User: How does a nanobody hold on to a mostly helical surface where small and nonpolar side chains lie among charged ones? The target is a HEAT repeat domain-containing protein from Candidatus Micrarchaeota.

Target sequence: MASPSNPILERLMLNAIKDPGELAEFAASHENPEVCKEALDKLMKMDLLEERKAALICSVVKKTSHEPVARHALGYCAVSTLPDNVKARMLRKALDEIKFESVRKEMEAWLKEHGY

Starting nanobody: QVQLQESGGGLVQAGGSLRLSCAASERLSDSYSVGWFRQAPGREREFLAQIVFKYDVAYYAESVKDRTTISRDNAKNTVYLEMNNLNADDTGIYFCAAIKGRPSTDPADYDYWGQGTQVTVSS

Structure prediction before any mutation:
Amino acid sequence: MASPSNPILERLMLNAIKDPGELAEFAASHENPEVCKEALDKLMKMDLLEERKAALICSVVKKTSHEPVARHALGYCAVSTLPDNVKARMLRKALDEIKFESVRKEMEAWLKEHGY
Amino acid sequence: QVQLQESGGGLVQAGGSLRLSCAASERLSDSYSVGWFRQAPGREREFLAQIVFKYDVAYYAESVKDRTTISRDNAKNTVYLEMNNLNADDTGIYFCAAIKGRPSTDPADYDYWGQGTQVTVSS
């Protein structure tokens, strides 16, 4: 039995999305978590204000039903070049919305490690 | 001791693509990041891209992000760099490097380096 997903079709669907908000919604709601992570990767490559990217990341974290997608989204915040105090503020805000205890604990550890 | 080996370099036509591999001699833990750098003759090493293993996320230099992809195959202990729409300014020696701990785009912070692979872009 062939896989239920068609990688070529999923890539075409993803490539057709040009709007950052629509891309974030796709990342938050698509059934395949690997495709969701690819949508996040595309979003993070776009030329957007960092606060816009942060808001879209938080919306994905809030909505996603996939732990790997939440981890991926918050990983982008943790590794960004933003000042650590800005990252800490973003992560604390997202912590209230995280559905996944393992991801919450990882982000809490990041905050403690960096003095927040 | 970690050893890194690049492959996939060579002569490429302008407008073409490259796909480089960075094979690690042993499995790298999730505390590592792997970056790609390049060096044109007479110039300093330039950061291109890195993949941060802990979060499975990539970071790209602004100048190349639109045409560059970094990825990892954990089963093969290999990191890949793909770059499209090459031009003469992309000619140089391409290096992969590994850093343990906090990620960095500064070549001086990287602990382990490959020997480099030459990429030459002809018109």

Reply: It has to cover the nonpolar groups while giving any buried polar group a partner. At the start, the binder's CDR2 loop lies against the target's His72, Gly75, Tyr76, Ala78 and Val79, its framework meets Lys45, and CDR3 reaches Asp84. Numbering is sequential along each chain, with no antibody scheme. All structures and outcomes here are computed, and none has been checked by experiment.

User: The first trial is p.Tyr59Thr in CDR2, where the binder's tyrosine rests against the target's Thr81. Which is predicted to bind more strongly, variant or starting design?

Reply: The variant appears stronger and becomes the best design so far. Thr59 touches the target's Val79 instead. A short, branched side chain probably lets the strand settle closer to that nonpolar residue.

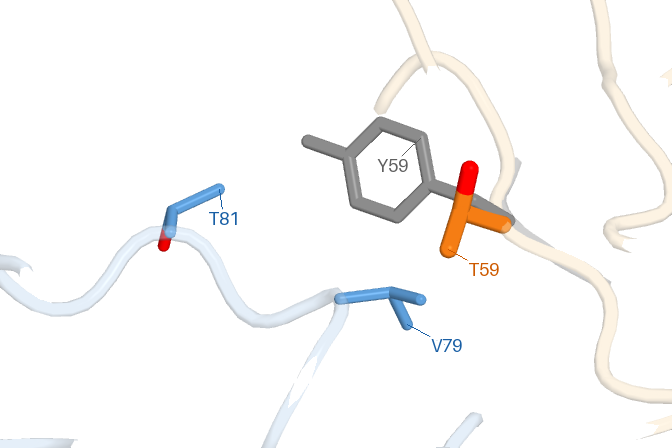
The p.Tyr59Thr edit near Val79 and Thr81, with the old side chain gray, the new one orange and target residues blue. Throughout, dashed lines are the polar contacts of just the one model drawn; the discussion ignores those that don't recur across predictions.

User: The binder's Ala58 in CDR2 only grazes the target's Tyr76. Could p.Ala58Val cost it some grip?

Reply: No, the predicted grip stays as before, and Ala58 is kept. Valine also just grazes Tyr76, so the added carbons seem to find little to cover. The binder's Lys65 gains a hydrogen bond to the target's Lys45 backbone, without evident benefit.

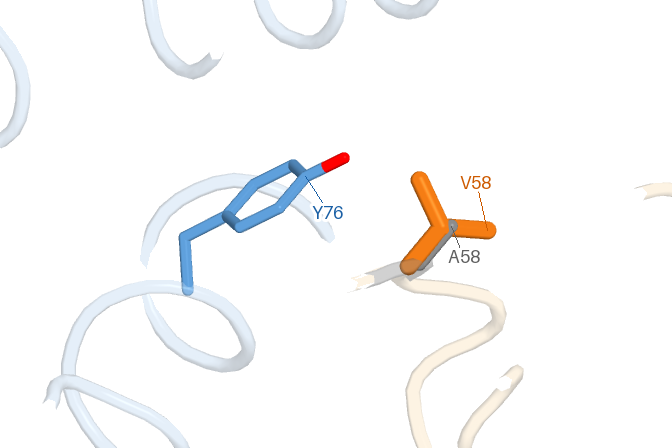
The p.Ala58Val edit beside the target's Tyr76.

User: Asp56 in CDR2 makes a salt bridge with the target's Lys37 and hydrogen-bonds through its backbone to His72. Which direction does binding move with p.Asp56Trp?

Reply: Downward, in the prediction, so Asp56 stays. Tryptophan preserves the backbone bond but cannot pair with Lys37. It likely gives up a useful charge without finding a nonpolar surface in return.

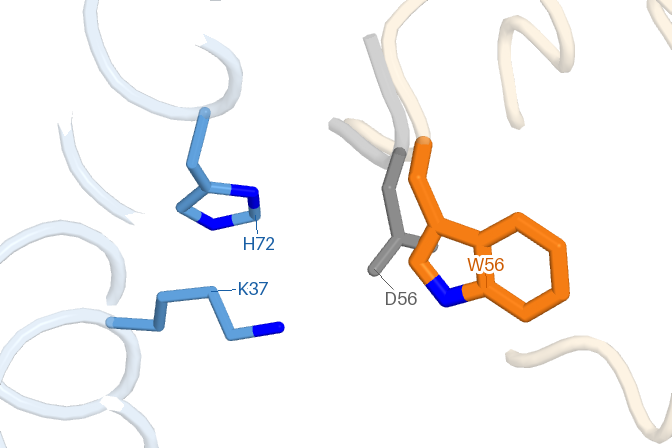
The p.Asp56Trp edit with the target's Lys37 and His72.

User: Val52 in CDR2 leans on the target's Val79. So if I introduce p.Val52Ile, does binding go down?

Reply: No, it is predicted to hold steady, and the edit is not carried forward. Isoleucine meets the same Val79, and one more carbon apparently changes little.

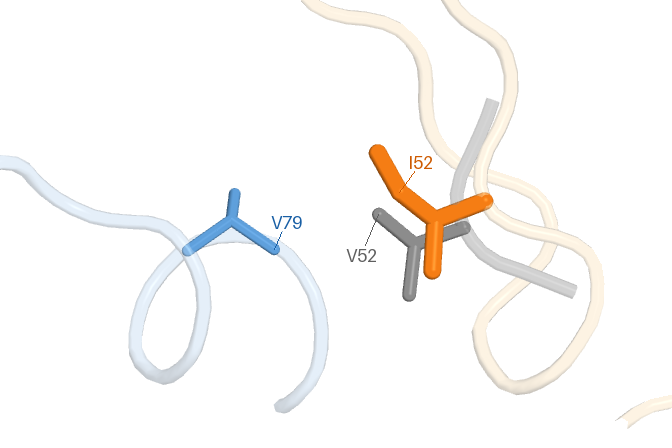
The p.Val52Ile edit next to the target's Val79.

User: Tyr55 in CDR2 covers the target's Gly75, Ala78, Val79 and Met107, with a backbone hydrogen bond to His72. I need a binder at least as good as the best design so far. Does p.Tyr55Asn clear that bar?

Reply: No, it is predicted to fall far short, so Tyr55 stays. The variant has no reliable placement on the target. Glycine and alanine leave a low spot on a helix where a ring can lie, and small, polar asparagine probably cannot cover it.

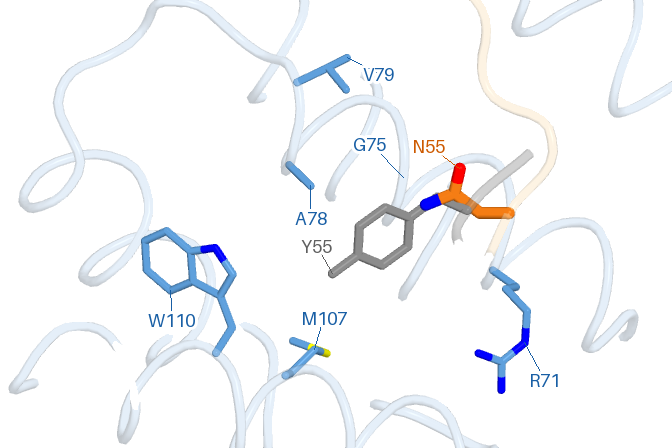
The p.Tyr55Asn edit with target residues including Gly75, Ala78, Val79 and Met107.

User: Val57 in CDR2 nestles among the target's His72, Gly75, Tyr76 and Val79. If the binder carried p.Val57Tyr, would binding get stronger?

Reply: No, it is expected to weaken sharply, and the edit is dropped. No dependable binding arrangement emerges. Those target residues outline a shallow hollow over Gly75, plausibly too small for tyrosine.

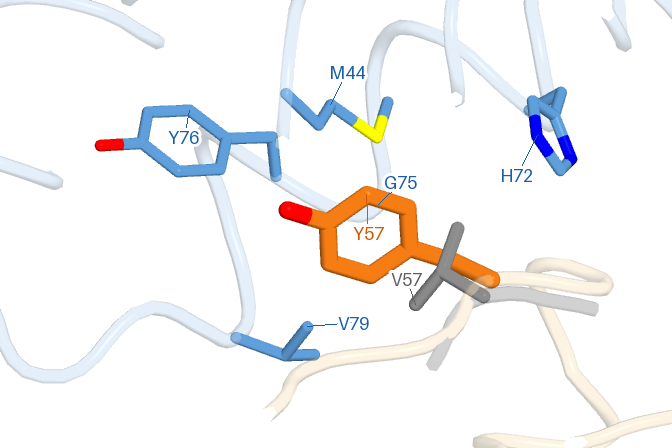
The p.Val57Tyr edit with the target's Met44, His72, Gly75, Tyr76 and Val79.

User: Rank p.Val57Met, replacing the same valine over the target's Gly75, against the best design so far. Which binds more strongly?

Reply: The design with valine, by a wide predicted margin, so it stays. The methionine variant cannot be positioned with confidence. Being nonpolar seems insufficient here, and valine's compact, branched shape may matter too.

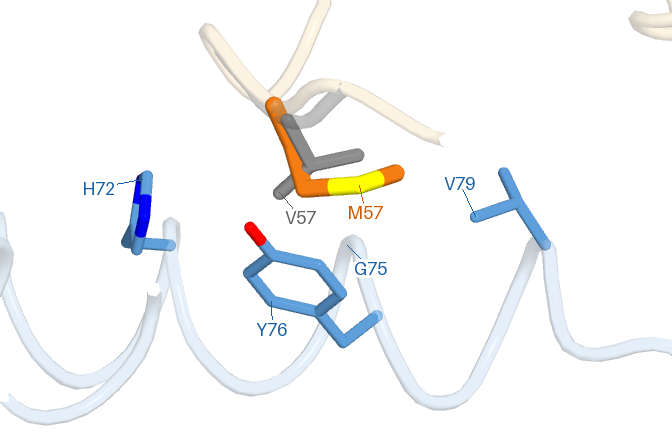
The p.Val57Met edit among the target's His72, Gly75, Tyr76 and Val79.

User: Pro103 in the binder's CDR3 just brushes the target's Val79. Could p.Pro103Val loosen the grip?

Reply: No, the modelled grip is about the same, and Pro103 remains. Valine makes fuller contact with Val79, and the contacts do not explain why that brings no gain.

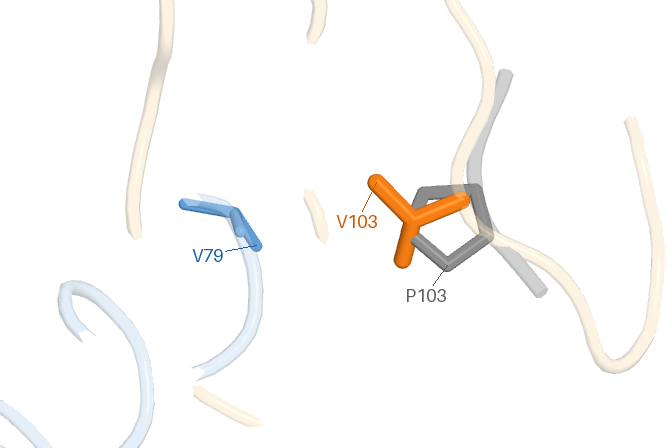
The p.Pro103Val edit near the target's Val79.

User: Ser31 in CDR1 has no lasting contact with the target. Which way does binding move with p.Ser31Asp?

Reply: Nowhere; the prediction stays flat and Ser31 is kept. Aspartate finds no steady partner either, so its charge is probably too distant to matter.

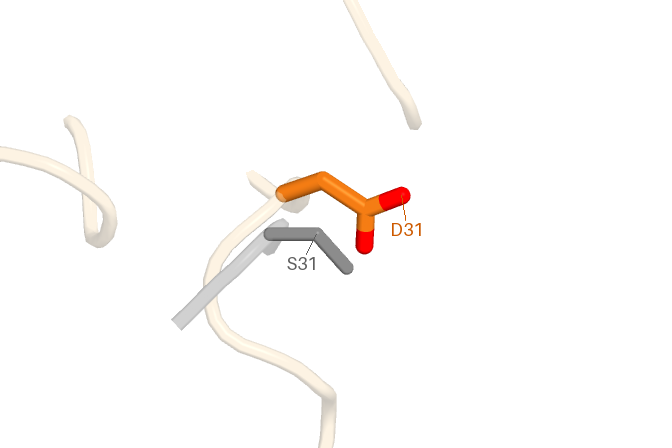
The p.Ser31Asp edit, with no target residue close enough to draw.

User: Back to the binder's Val52, against the target's Val79. If I introduce p.Val52Tyr, does binding drop?

Reply: No, predicted binding goes up, and this becomes the best design so far, with Thr59 retained. Tyr52 still contacts Val79, while the binder's Tyr55 now reaches the target's Leu74 and its Pro103 closes on Val79. The broad ring may organize its neighbors in a way that valine and isoleucine do not.

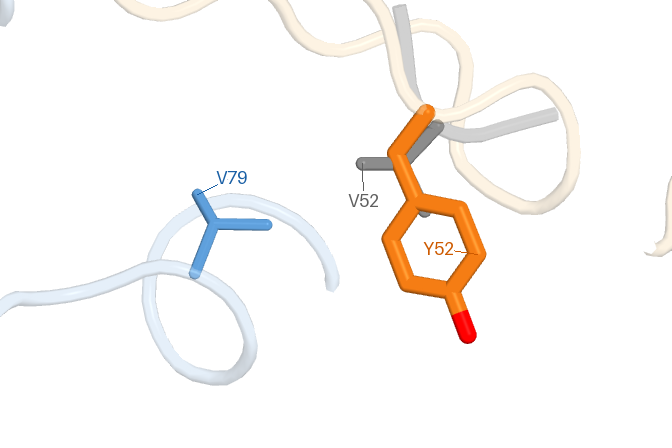
The p.Val52Tyr edit beside the target's Val79.

User: The binder's Thr59 touches the target's Val79. Does p.Thr59Phe at least match the best design so far?

Reply: No, it falls short in the prediction, so Thr59 stays. Phenylalanine trades Val79 for the target's Thr81, where the original tyrosine sat. Both rings fare worse than threonine, suggesting that the position suits a small side chain directed at Val79.

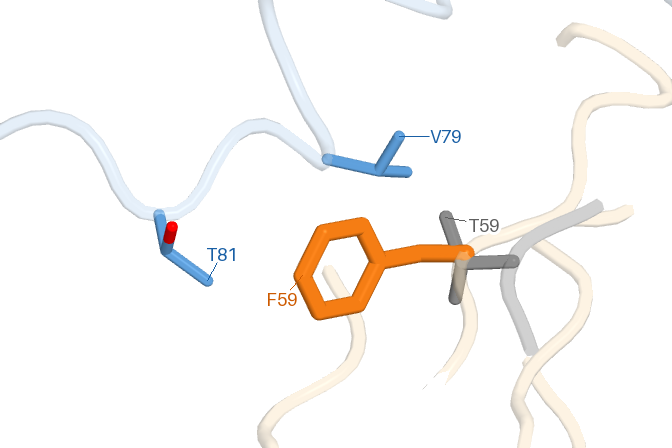
The p.Thr59Phe edit with the target's Val79 and Thr81.

User: The binder's Val57 still sits among the target's His72, Gly75, Tyr76 and Val79. Would p.Val57Gln strengthen binding?

Reply: No, predicted binding is far weaker, and the edit is discarded. The variant finds no convincing position on the target. Glutamine is longer than valine, and its amide would likely be costly to bury there.

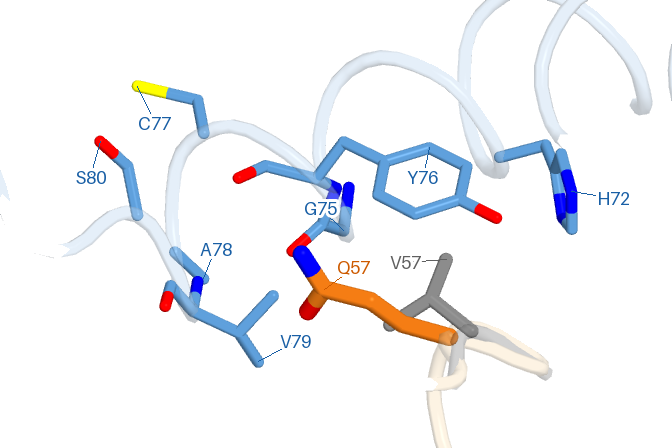
The p.Val57Gln variant laid onto the earlier design's pose, by the target's helix around His72, Gly75, Tyr76 and Val79.

User: Now rank p.Val57Phe, replacing that valine in the hollow over the target's Gly75, against the best design so far.

Reply: The valine design is predicted to bind much more strongly and is retained. Phe57 keeps valine's partners and adds the target's Met44. The binder's Tyr52 also reaches Ala78 and its Asp56 pairs with Lys37, but its Lys65 loses a backbone hydrogen bond to Lys45. The ring may shift the binder out of its better seating, so added contacts need not mean a better fit.

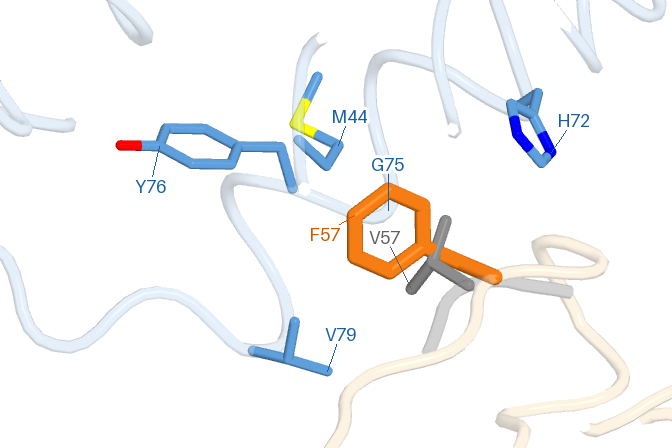
The p.Val57Phe edit with the target's Met44, His72, Gly75, Tyr76 and Val79.

User: The binder's Tyr55 now lies over the target's Leu74 and Gly75, its backbone bonded to His72. Could p.Tyr55Arg cost some grip?

Reply: Yes, the predicted grip loosens greatly, so Tyr55 stays. No trustworthy bound arrangement appears. Arginine is large, but flexible and charged. Together with the asparagine result, this suggests that the patch favors a broad, largely nonpolar face.

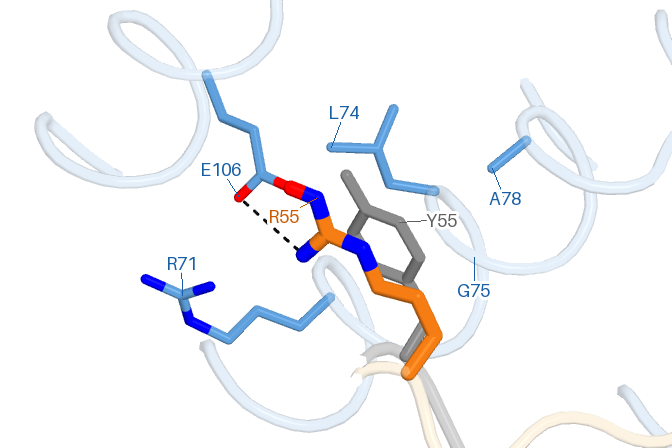
The p.Tyr55Arg edit with the target's Arg71, Leu74, Gly75, Ala78 and Glu106.

User: The binder's Tyr52 rests against the target's Val79. Which direction does binding take with p.Tyr52Arg?

Reply: Steeply downward, as computed, and Tyr52 is kept. Arginine still reaches Val79, but the binder loses the backbone hydrogen bonds from Tyr55 to His72 and from Lys65 to Lys45, along with Pro103's contact with Val79. A charge beside this nonpolar spot probably unsettles the wider interface.

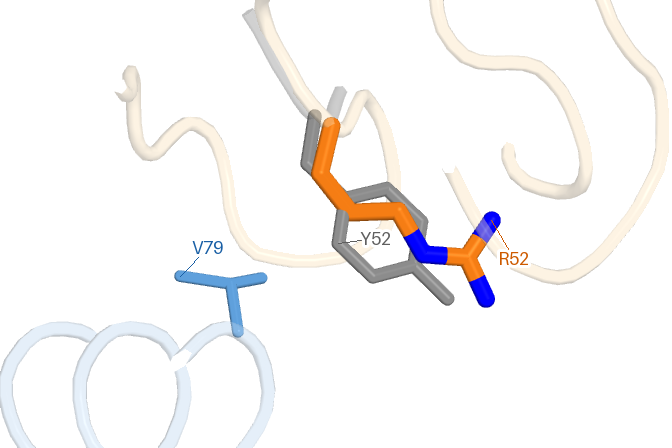
The p.Tyr52Arg edit next to the target's Val79.

User: Arg102 in CDR3 hydrogen-bonds to the backbone of the target's Ala78 and sits near its Lys87, another positive charge. With p.Arg102Phe, does binding go down?

Reply: Yes, it is predicted to drop, so Arg102 stays. Phenylalanine touches Ala78 but cannot donate the hydrogen bond, and the binder's Thr59 loses contact with Val79. Those losses seem to outweigh any relief from charge repulsion.

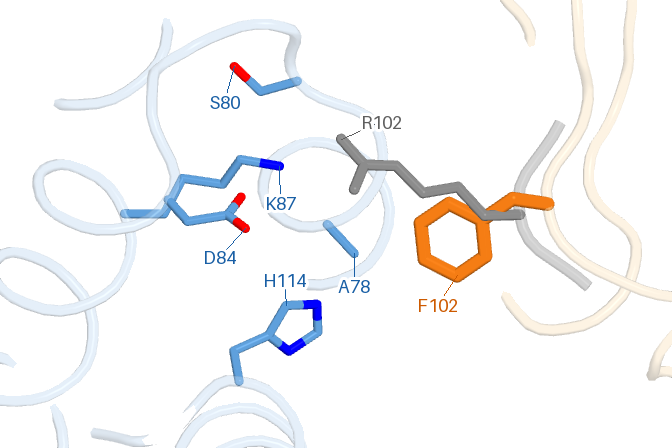
The p.Arg102Phe edit with target residues including Ala78, Asp84 and Lys87.

User: Lys54 in CDR2 lightly skims the target's Arg71 and Glu106. Is p.Lys54Asn at least as good as the best design so far?

Reply: No, its predicted binding falls short, and Lys54 remains. Asn54 makes a backbone hydrogen bond to Arg71, and the binder's Tyr52 bonds to the target's Trp110. The binder's Tyr55 gains Met107 and Trp110 but leaves Leu74. That shift, or the lost charge near Glu106, could be responsible, though the contacts do not settle it.

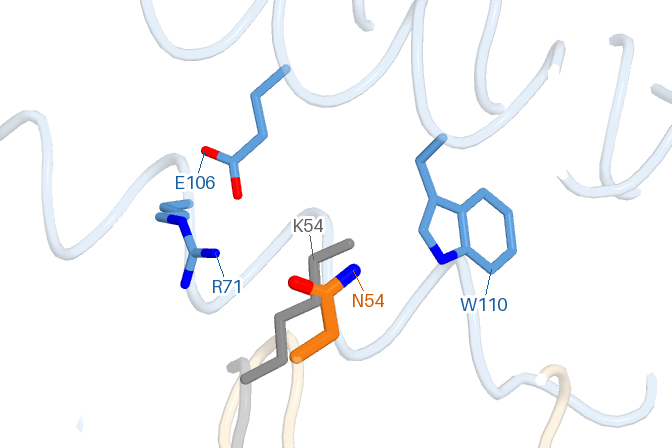
The p.Lys54Asn edit with the target's Arg71, Glu106 and Trp110.

User: If the binder carried p.Val57Glu, replacing the valine that meets the target's His72, Gly75, Tyr76 and Val79, would binding get stronger?

Reply: No, it is expected to become far weaker, and Val57 stays. The variant cannot be placed reliably. Glutamate probably combines excess length with the cost of stripping water from a charge.

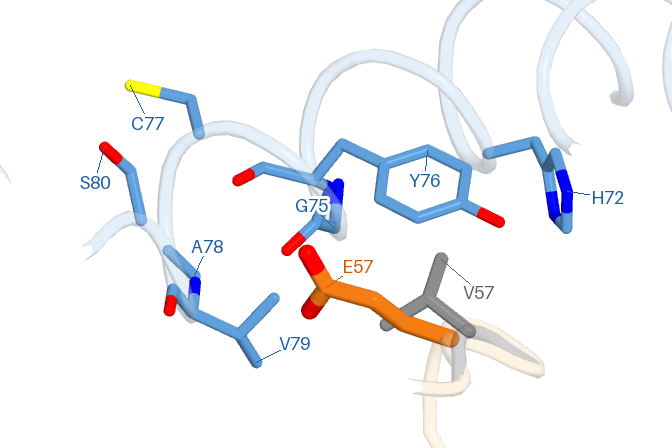
The p.Val57Glu variant laid onto the earlier design's pose, by the target's helix around His72, Gly75, Tyr76 and Val79.

User: Which design is best overall, and what does this target want from a binder?

Reply: The best carries p.Tyr59Thr and p.Val52Tyr. It is predicted to bind far better than the start, with moderate confidence in the modelled interface.

Final nanobody: QVQLQESGGGLVQAGGSLRLSCAASERLSDSYSVGWFRQAPGREREFLAQIYFKYDVATYAESVKDRTTISRDNAKNTVYLEMNNLNADDTGIYFCAAIKGRPSTDPADYDYWGQGTQVTVSS

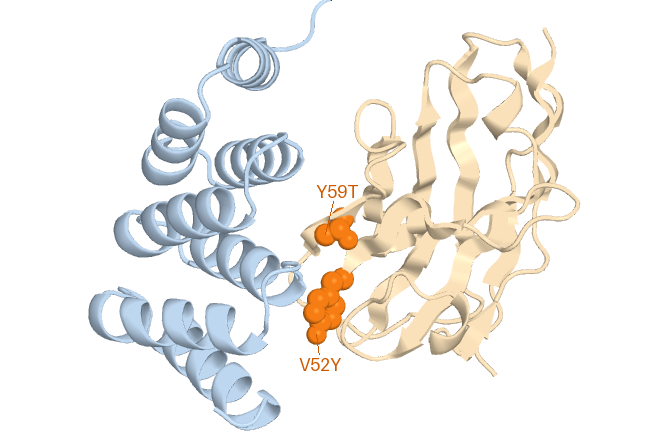
The whole final complex, with the target pale blue, the binder pale orange and the side chains that differ from the start as orange spheres.

The predictions favor a CDR2 that fits closely along the target's helix from His72 to Val79. Binder position 57 needs a compact, nonpolar side chain over Gly75, and every larger replacement tried for valine fares far worse. Position 55 favors tyrosine across Leu74 and Gly75. Around the target's Val79, the preference is for a tyrosine ring at binder position 52 and a small threonine at 59, with Pro103 alongside.

At the edges, the predictions favor keeping the binder's Asp56, Lys54 and Arg102, the last bonding to the target's Ala78 backbone. The binder's framework residues Tyr60, Lys65 and Thr68 also meet the target's Lys45, though no trial edits them. The substitutions tried at 31, 58 and 103 make little difference. The changes to avoid are extra bulk or charge at 57, rings at 59, arginine at 52, and a small polar or charged residue in place of Tyr55.